User: The target is arginyl-tRNA synthetase from unclassified Flavobacteriaceae, possibly just one domain: MIKNLSYNSKKNKAVLFELVGRPLSLIERFKLRGIGSNKLVITDASKEIVELLRLDNNINYCNIEIRKNGIIIRFRSLLETYGLIIPYYKLVIYKGESKIYSFYKDQHYVKFLVNNKNSTLFVNKVVRLKTEYQKKMGLN

The starting antibody Fv is: VH: EVQLQESGPSLVKPSQTLSLTCSVTGDGVKDDRWSWIRKFPGNKLEYMGYIRQDGFTYYHPSLKSRISITRDTSKNQYYLQLNSVTTEDTATYYCASWETSVWGAGTTVTVSS VL: DIVLTQSPATLSVTPGDSVSLSCRASQSIVELLHWYQQKSHESPRLLIKYADIRASGIPSRFSGSGSGTDFTLSINSVETEDFGMYFCQQHSLLLSTFGGGTKLEIK

The two are predicted to dock like this:
Amino acid sequence: MIKNLSYNSKKNKAVLFELVGRPLSLIERFKLRGIGSNKLVITDASKEIVELLRLDNNINYCNIEIRKNGIIIRFRSLLETYGLIIPYYKLVIYKGESKIYSFYKDQHYVKFLVNNKNSTLFVNKVVRLKTEYQKKMGLN
Amino acid sequence: EVQLQESGPSLVKPSQTLSLTCSVTGDGVKDDRWSWIRKFPGNKLEYMGYIRQDGFTYYHPSLKSRISITRDTSKNQYYLQLNSVTTEDTATYYCASWETSVWGAGTTVTVSS
Amino acid sequence: DIVLTQSPATLSVTPGDSVSLSCRASQSIVELLHWYQQKSHESPRLLIKYADIRASGIPSRFSGSGSGTDFTLSINSVETEDFGMYFCQQHSLLLSTFGGGTKLEIK
């Protein structure tokens, strides 16, 4: 799901909780050494996301947040913030060339550069959390 | 490997429509983002626009009122139409793959009476 | 619009020399920059993608570096087949823009 997340409304909180679970606790954030990515430059995206991104005449960026049961990929369009909301059971991760990763939910995707150590560690953390979630739920 | 070949007229009269074809081999025209790029006399390059795998098109703002990029998956081709040409549209026109950055050989189009 | 400025406009060298070509972006493009070679009457040939990754089949004497706004294409020990035009491209979700090119010519 792609959703306008510009405001931290009760409705938005409920949708995020339903799809990707609660925010991680302070203890969980500490154990993971953080739950948010640095700013990642977007290299490509699916149609609906590109239509939002092209409204700006600048290079586009995203940030990834870890939730209990999935992730949120946040990006800007003009003055608004949108999110691609991906539960772990829907998350598909492709590693392309050594710098480019692709995160998919069905037909929606974002491709971005992973060009430093912190971003590499974060993506590997997401891969590990997805795998652990799938084993816990018996999804393989 | 991807190969691209442009084809079309080498001479077009002002006010007419320039129509070019790009024939693609080694990949499906539905499987990449396909571009049209032109090189003016004096070696200035302009990225004209592209067509995506899903059929979405994006055009240079200066051309948006007169450009059209389309495709035919059964022929594995995609097309450029540029309406209402002037002598300023004289250029070498290239088709290109966005993903692989492979270009065709180019076709020179002169706009002249 | 992202403007790419290449320098020098022309570079005259002897085979065996090592050279560096510059591309500067008007704003940060991170590493979203490609380098091409174009010889007379030929298709542009991709040399370097994403600032520093050699394209398949490109000799190791070609290398790229830079991030943000300043980018360099280096050619160690220029060979006779290397003479021609070199240009940079920003390759992003925006429509690409291109540098004005650097002509590499025999001295």
């Amino acid at each position: 799901m792609i959703k306008n997340l510009s405001y931290n409304s009760k409705k938005n909180k409920a949708v995020l909780f339903e799809l990707v679970g609660r925010p991680l606790s302070l203890i969980e954030r500490f154990k993971l050494r953080g739950i948010g990515s640095n700013k990642l430059v977007i290299t490509d995206a699916s149609k609906e996301i590109v239509e939002l991104l092209r409204l700006d005449n600048n290079i586009n960026y995203c940030n990834i947040e870890i939730r209990k049961n999935g992730i949120i990929i946040r990006f800007r369009s003009l003055l608004e913030t949108y999110g691609l909301i991906i539960p772990y059971y829907k998350l598909v991760i492709y590693k392309g060339e050594s710098k480019i990763y692709s995160f998919y939910k069905d037909q929606h995707y974002v491709k971005f550069l992973v060009n430093n150590k912190n971003s590499t560690l974060f993506v590997n953390k997401v891969v590990r959390l997805k795998t652990e979630y799938q084993k816990k739920m018996g999804l393989n | 490997e991807v190969q691209l070949q442009e084809s079309g007229p080498s001479l077009v009269k002002p006010s007419q429509t320039l129509s070019l074809t790009c024939s693609v081999t080694g990949d499906g025209v539905k499987d990449d983002r396909w571009s049209w790029i032109r090189k003016f006399p004096g070696n200035k390059l302009e990225y004209m626009g592209y067509i995506r795998q899903d059929g979405f098109t994006y055009y240079h703002p200066s051309l948006k009122s007169r450009i059209s990029i389309t495709r035919d998956t059964s022929k594995n081709q995609y097309y450029l139409q540029l309406n209402s040409v002037t002598t300023e549209d004289t250029a070498t026109y290239y088709c290109a793959s966005w993903e692989t950055s492979v270009w065709g050989a180019g076709t020179t189009v002169t706009v002249s009476s | 619009d992202i403007v790419l400025t290449q320098s020098p406009a022309t570079l005259s060298v002897t085979p065996g020399d090592s050279v560096s070509l510059s591309c500067r972006a008007s704003q940060s493009i991170v590493e979203l920059l490609h380098w091409y070679q174009q010889k007379s009457h030929e298709s542009p040939r991709l040399l370097i993608k994403y600032a520093d990754i050699r394209a398949s089949g490109i000799p190791s004497r070609f290398s790229g570096s830079g991030s943000g706004t300043d980018f360099t294409l280096s050619i160690n020990s220029v060979e006779t087949e290397d003479f021609g035009m070199y240009f940079c491209q920003q390759h992003s979700l925006l429509l690409s823009t291109f540098g004005g090119g650097t002509k590499l010519e025999i001295k």

Where does it sit?

Reply: Every structure here is modelled, and every verdict on binding is predicted from that modelled interface, not measured. Numbering is sequential along each chain, and residues without a VH or VL label are the target's.

VH forms a salt bridge with D44 and lies against the helical residues K47 and R54. VL covers a largely nonpolar patch including V41, I59, Y61 and L113, and pairs charges with E97 and K99.

User: What about VL S28I together with VL L94Y? The serine grazes I59 and Y61, and the leucine rests on N57 and N58.

Reply: This variant ranks far worse than the start, which remains the running best. No reliable pose emerges, so contacts cannot explain the drop or divide it between the mutations.

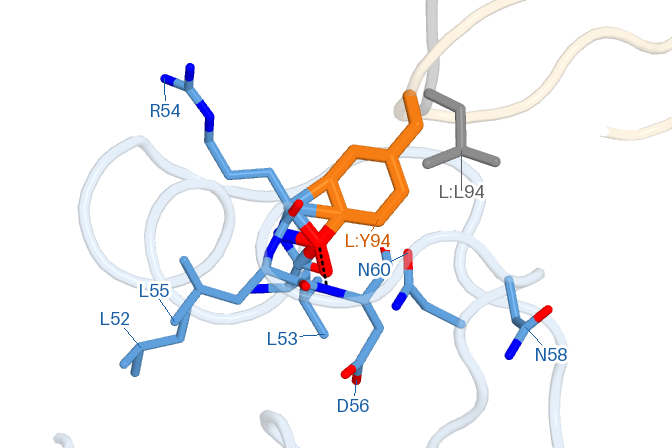
VL L94Y is shown near target L53, R54, N58 and N60, with the old side chain gray, the new one orange and the target's residues blue. In every panel, a dashed line is a polar contact in that particular model; the description keeps to bonds found in a majority of the models.

User: And VH F56V in CDR-H2, where the ring lies against K47 and R54?

Reply: It comes out level and is not kept. Valine only brushes K47 and E51, while VH R52 gains contact with V50, perhaps offsetting the lost ring.

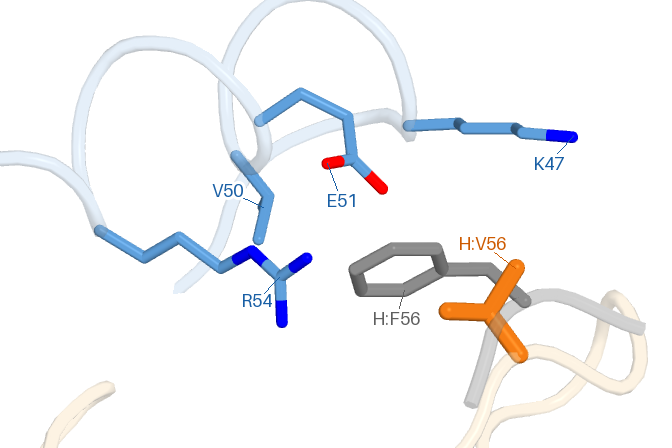
VH F56V is shown with target K47, V50, E51 and R54.

User: VL L93, in CDR-L3, sits against T43 and D44. How does VL L93T fare?

Reply: It falls far behind the start in the prediction. There is no dependable pose to inspect, but a shorter, more polar side chain may fill that space poorly.

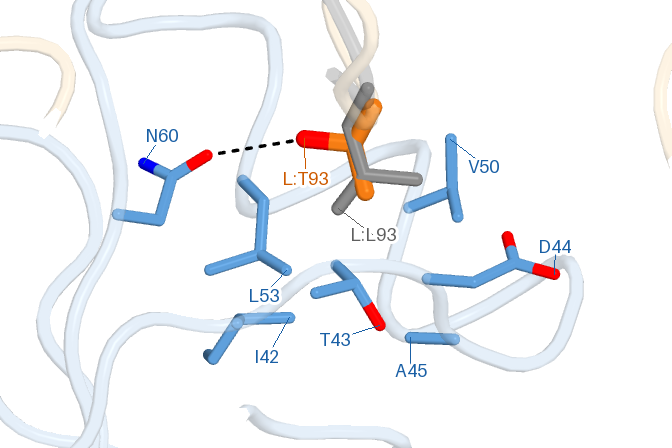
VL L93T appears beside target T43, D44, V50 and L53.

User: What happens with VL L94N, replacing the leucine on N57 and N58?

Reply: The variant ranks far worse and cannot be placed with confidence. Since the variant carrying tyrosine here also drops, leucine's shape and nonpolar character probably matter.

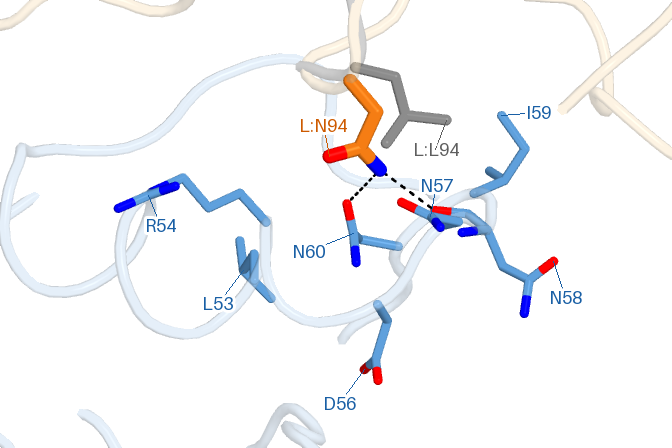
VL L94N is drawn with target N57, N58, I59 and N60.

User: In CDR-L2, VL I53 leans on K99. What does VL I53N do?

Reply: The ranking hardly moves, so the start stays. Asparagine contacts S98 instead, and VL Y50 loses its backbone hydrogen bond to K99, which suggests that bond is dispensable.

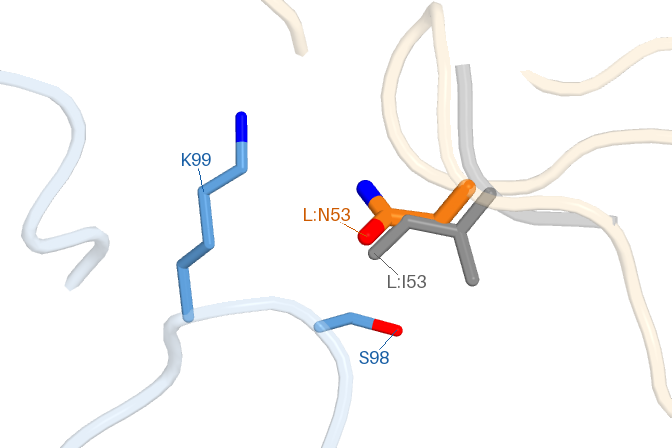
VL I53N is shown beside target S98 and K99.

User: How about VL S92A? That CDR-L3 serine lightly touches T43 and I59.

Reply: It roughly ties with the start and is set aside. Alanine still grazes I59. VH W98 loses contact with D44, and VL L94 with N57, at little apparent cost.

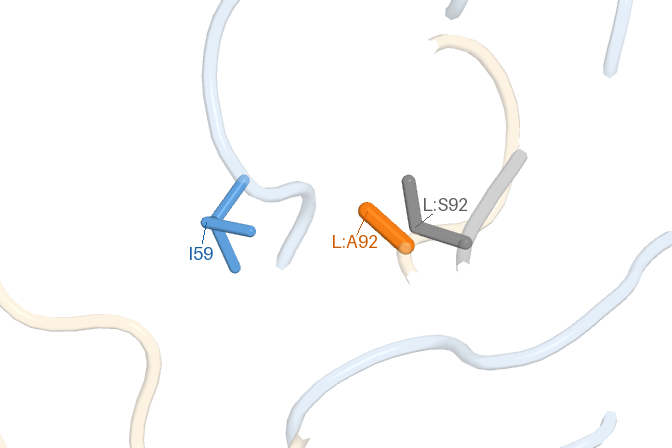
VL S92A is shown next to target I59.

User: What if VH F56V is paired with VH Y58F? Both original rings lie on R54, and VH F56 also meets K47.

Reply: The pair comes out ahead in the prediction and becomes the running best. VH V56 rests on K47, VH F58 skims R54, and VH R52 gains contact with V50. Because VH F56V alone is neutral, removing the tyrosine hydroxyl seems to help, either independently or together with the smaller neighbour. The V50 contact also appears with valine alone, so it is not a sufficient explanation.

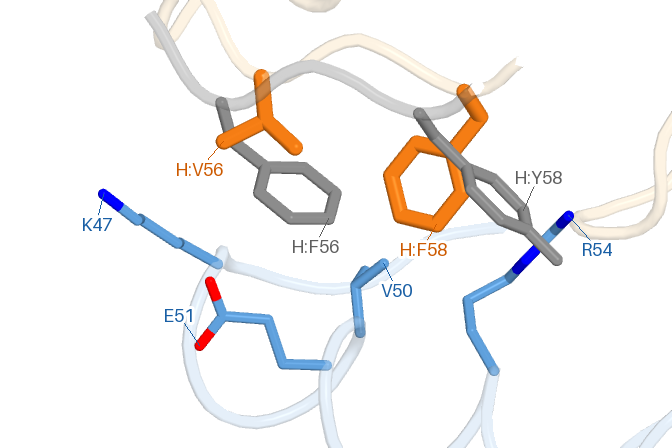
VH F56V and VH Y58F appear with target K47, V50, E51 and R54.

User: On that background, what about VL E31G in CDR-L1? The glutamate forms a salt bridge with K99 and touches N115.

Reply: This ranks better and joins the running best. Glycine only brushes L113 and N115, while VL I29 loses contact with I59 and VL L94 with N57. These losses do not explain the gain. Possibly glycine relaxes the loop, or the salt bridge never repays the cost of stripping water from the glutamate.

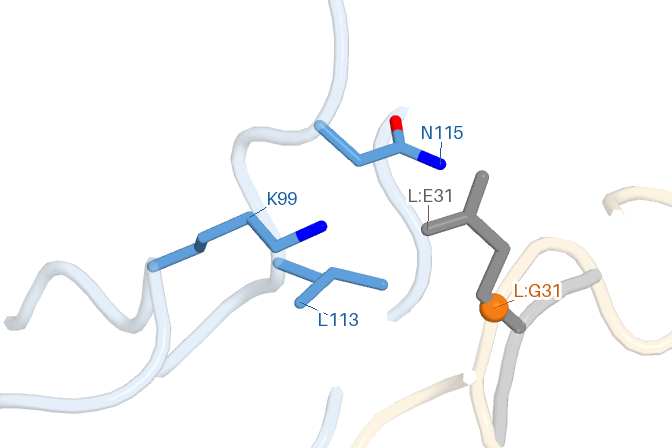
VL E31G is drawn with target K99, L113 and N115.

User: How does VL S92A fare now, with the serine just grazing I59?

Reply: It is level with the running best, and serine stays. Alanine makes the same light contact, so the hydroxyl appears to add little.

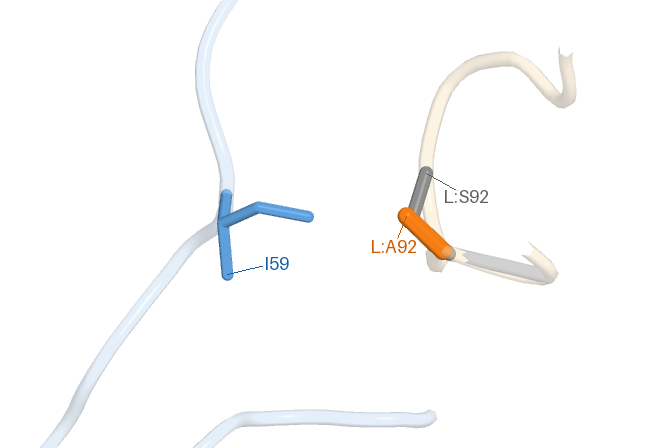
VL S92A appears beside target I59.

User: VL I53 now rests on S98 and K99. What comes of VL I53L?

Reply: The prediction is essentially unchanged, and the mutation is not carried forward. Leucine keeps both contacts. With asparagine also neutral, this position looks tolerant.

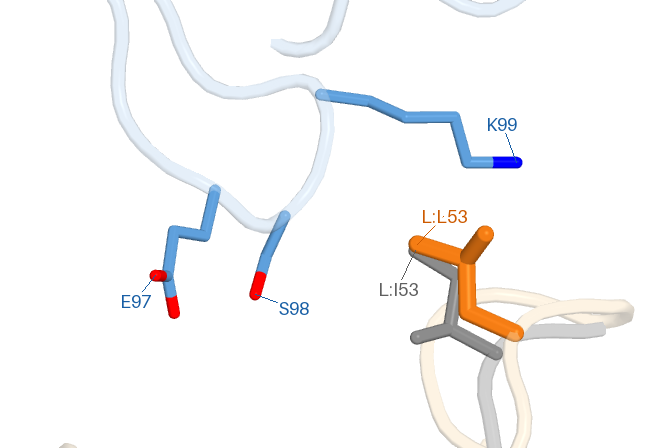
VL I53L is shown with target E97, S98 and K99.

User: And VL L93D, where the leucine currently meets T43, D44 and L53?

Reply: That variant ranks far worse than the running best. Aspartate puts a negative charge beside D44, and VH T57 loses its backbone hydrogen bond to R54, although VL I29 and VL L94 gain contact with I59. Repulsion probably contributes, but uncharged threonine also fares badly, so losing leucine's nonpolar bulk is the likely shared cause.

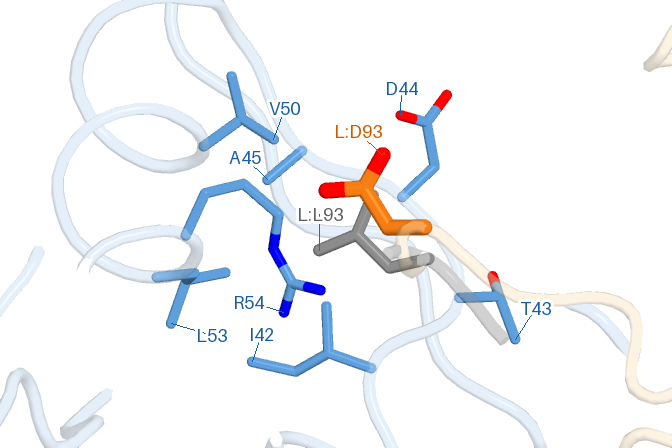
VL L93D is drawn near target T43, D44, L53 and R54.

User: What about VL L32P, at the CDR-L1 leucine lying against V41?

Reply: It comes out far behind in the prediction, with no trustworthy pose. Proline restricts the backbone and lacks an amide hydrogen, so it may distort the loop as well as give up leucine's packing.

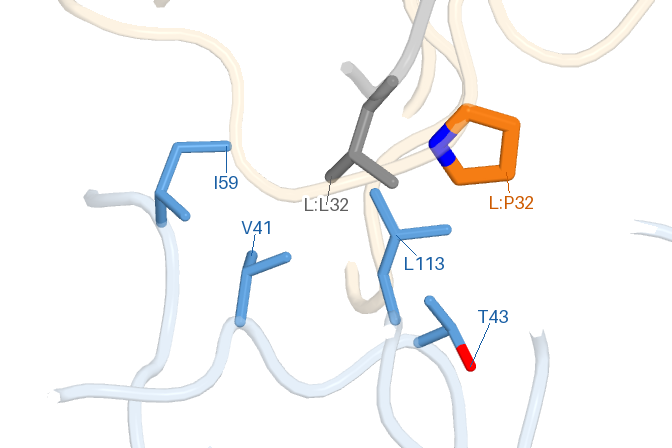
The VL L32P variant is laid onto the earlier design's pose, near target V41, T43, I59 and L113.

User: VH R52 in CDR-H2 forms a salt bridge with D44, hydrogen-bonds to the A45 backbone and touches V50. How does VH R52K compare?

Reply: Lysine ranks worse, so arginine stays. All those interactions persist, leaving the drop unexplained by contacts alone. Arginine's flat guanidinium group may offer better hydrogen-bond geometry.

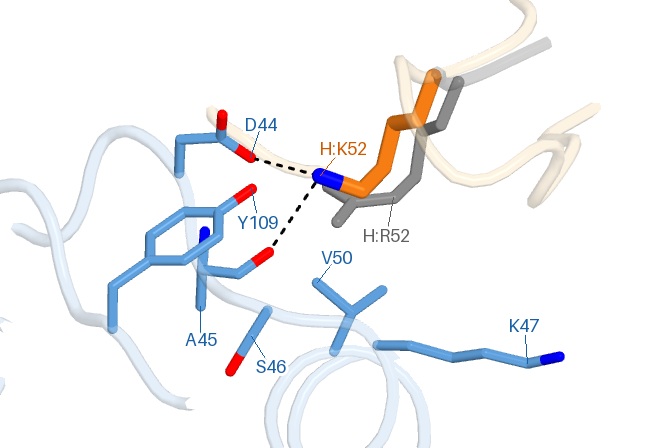
VH R52K is shown with target D44, A45, V50 and Y109.

User: What does VH T100G do? That CDR-H3 threonine has no lasting contact with the target.

Reply: The variant comes out ahead in the prediction and becomes the running best. Glycine makes no stable contact either, but VL L94 gains L53 and N60 while VL L93 loses L53. The effect is presumably indirect, perhaps a loop adjustment that changes how the Fv settles.

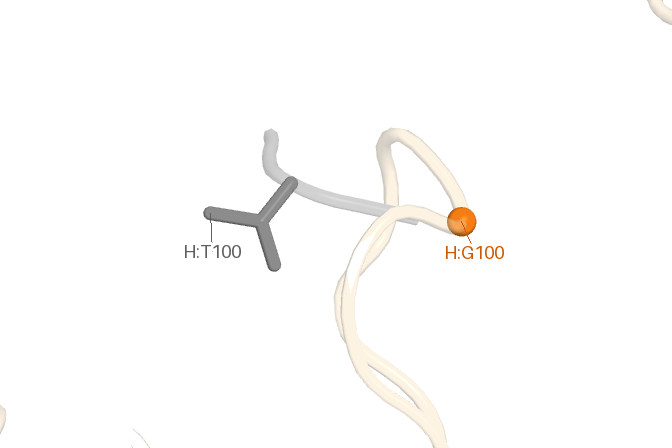
VH T100G is shown with the old binder laid onto the new pose and no target residue close enough to draw.

User: Which design is best overall?

Reply: The one carrying VH F56V, VH Y58F, VH T100G and VL E31G. It ranks far better than the start, and its interface is confidently predicted: VH: EVQLQESGPSLVKPSQTLSLTCSVTGDGVKDDRWSWIRKFPGNKLEYMGYIRQDGVTFYHPSLKSRISITRDTSKNQYYLQLNSVTTEDTATYYCASWEGSVWGAGTTVTVSS VL: DIVLTQSPATLSVTPGDSVSLSCRASQSIVGLLHWYQQKSHESPRLLIKYADIRASGIPSRFSGSGSGTDFTLSINSVETEDFGMYFCQQHSLLLSTFGGGTKLEIK

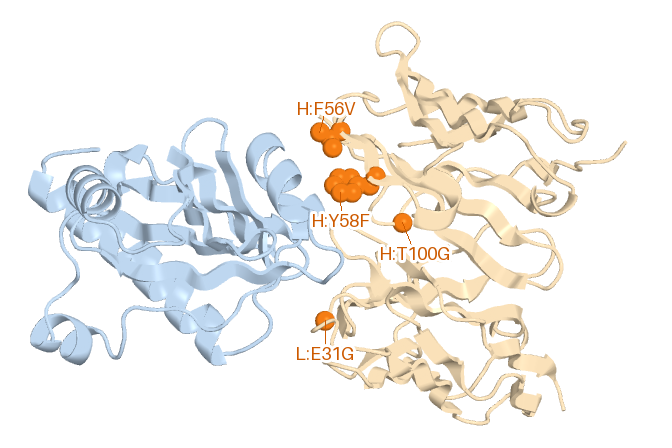
The whole final complex is shown with the target pale blue, the binder pale orange and the side chains that differ from the start as orange spheres.

User: What does this target want from a binder?

Reply: The predictions favor positive charge at D44, supplied by VH R33 and VH R52, with arginine preferred over lysine at the latter. They also favor leucines in the VL loops: VL L93 against T43, D44 and V50, VL L94 against L53, R54 and N60, and VL L32 against V41, though only proline is compared there.

Along the target helix, they favor the nonpolar pair VH V56 and VH F58. Glycine is preferred to the original VL E31 and VH T100, despite making little or no contact. VL V30 and VL Y50 add packing and VL D52 pairs with K99, but no variant tests them. VL I53 and VL S92 tolerate the replacements tried.

The predictions argue against small polar residues in place of the CDR-L3 leucines, an acid at VL position 93 beside D44, and proline at VL position 32.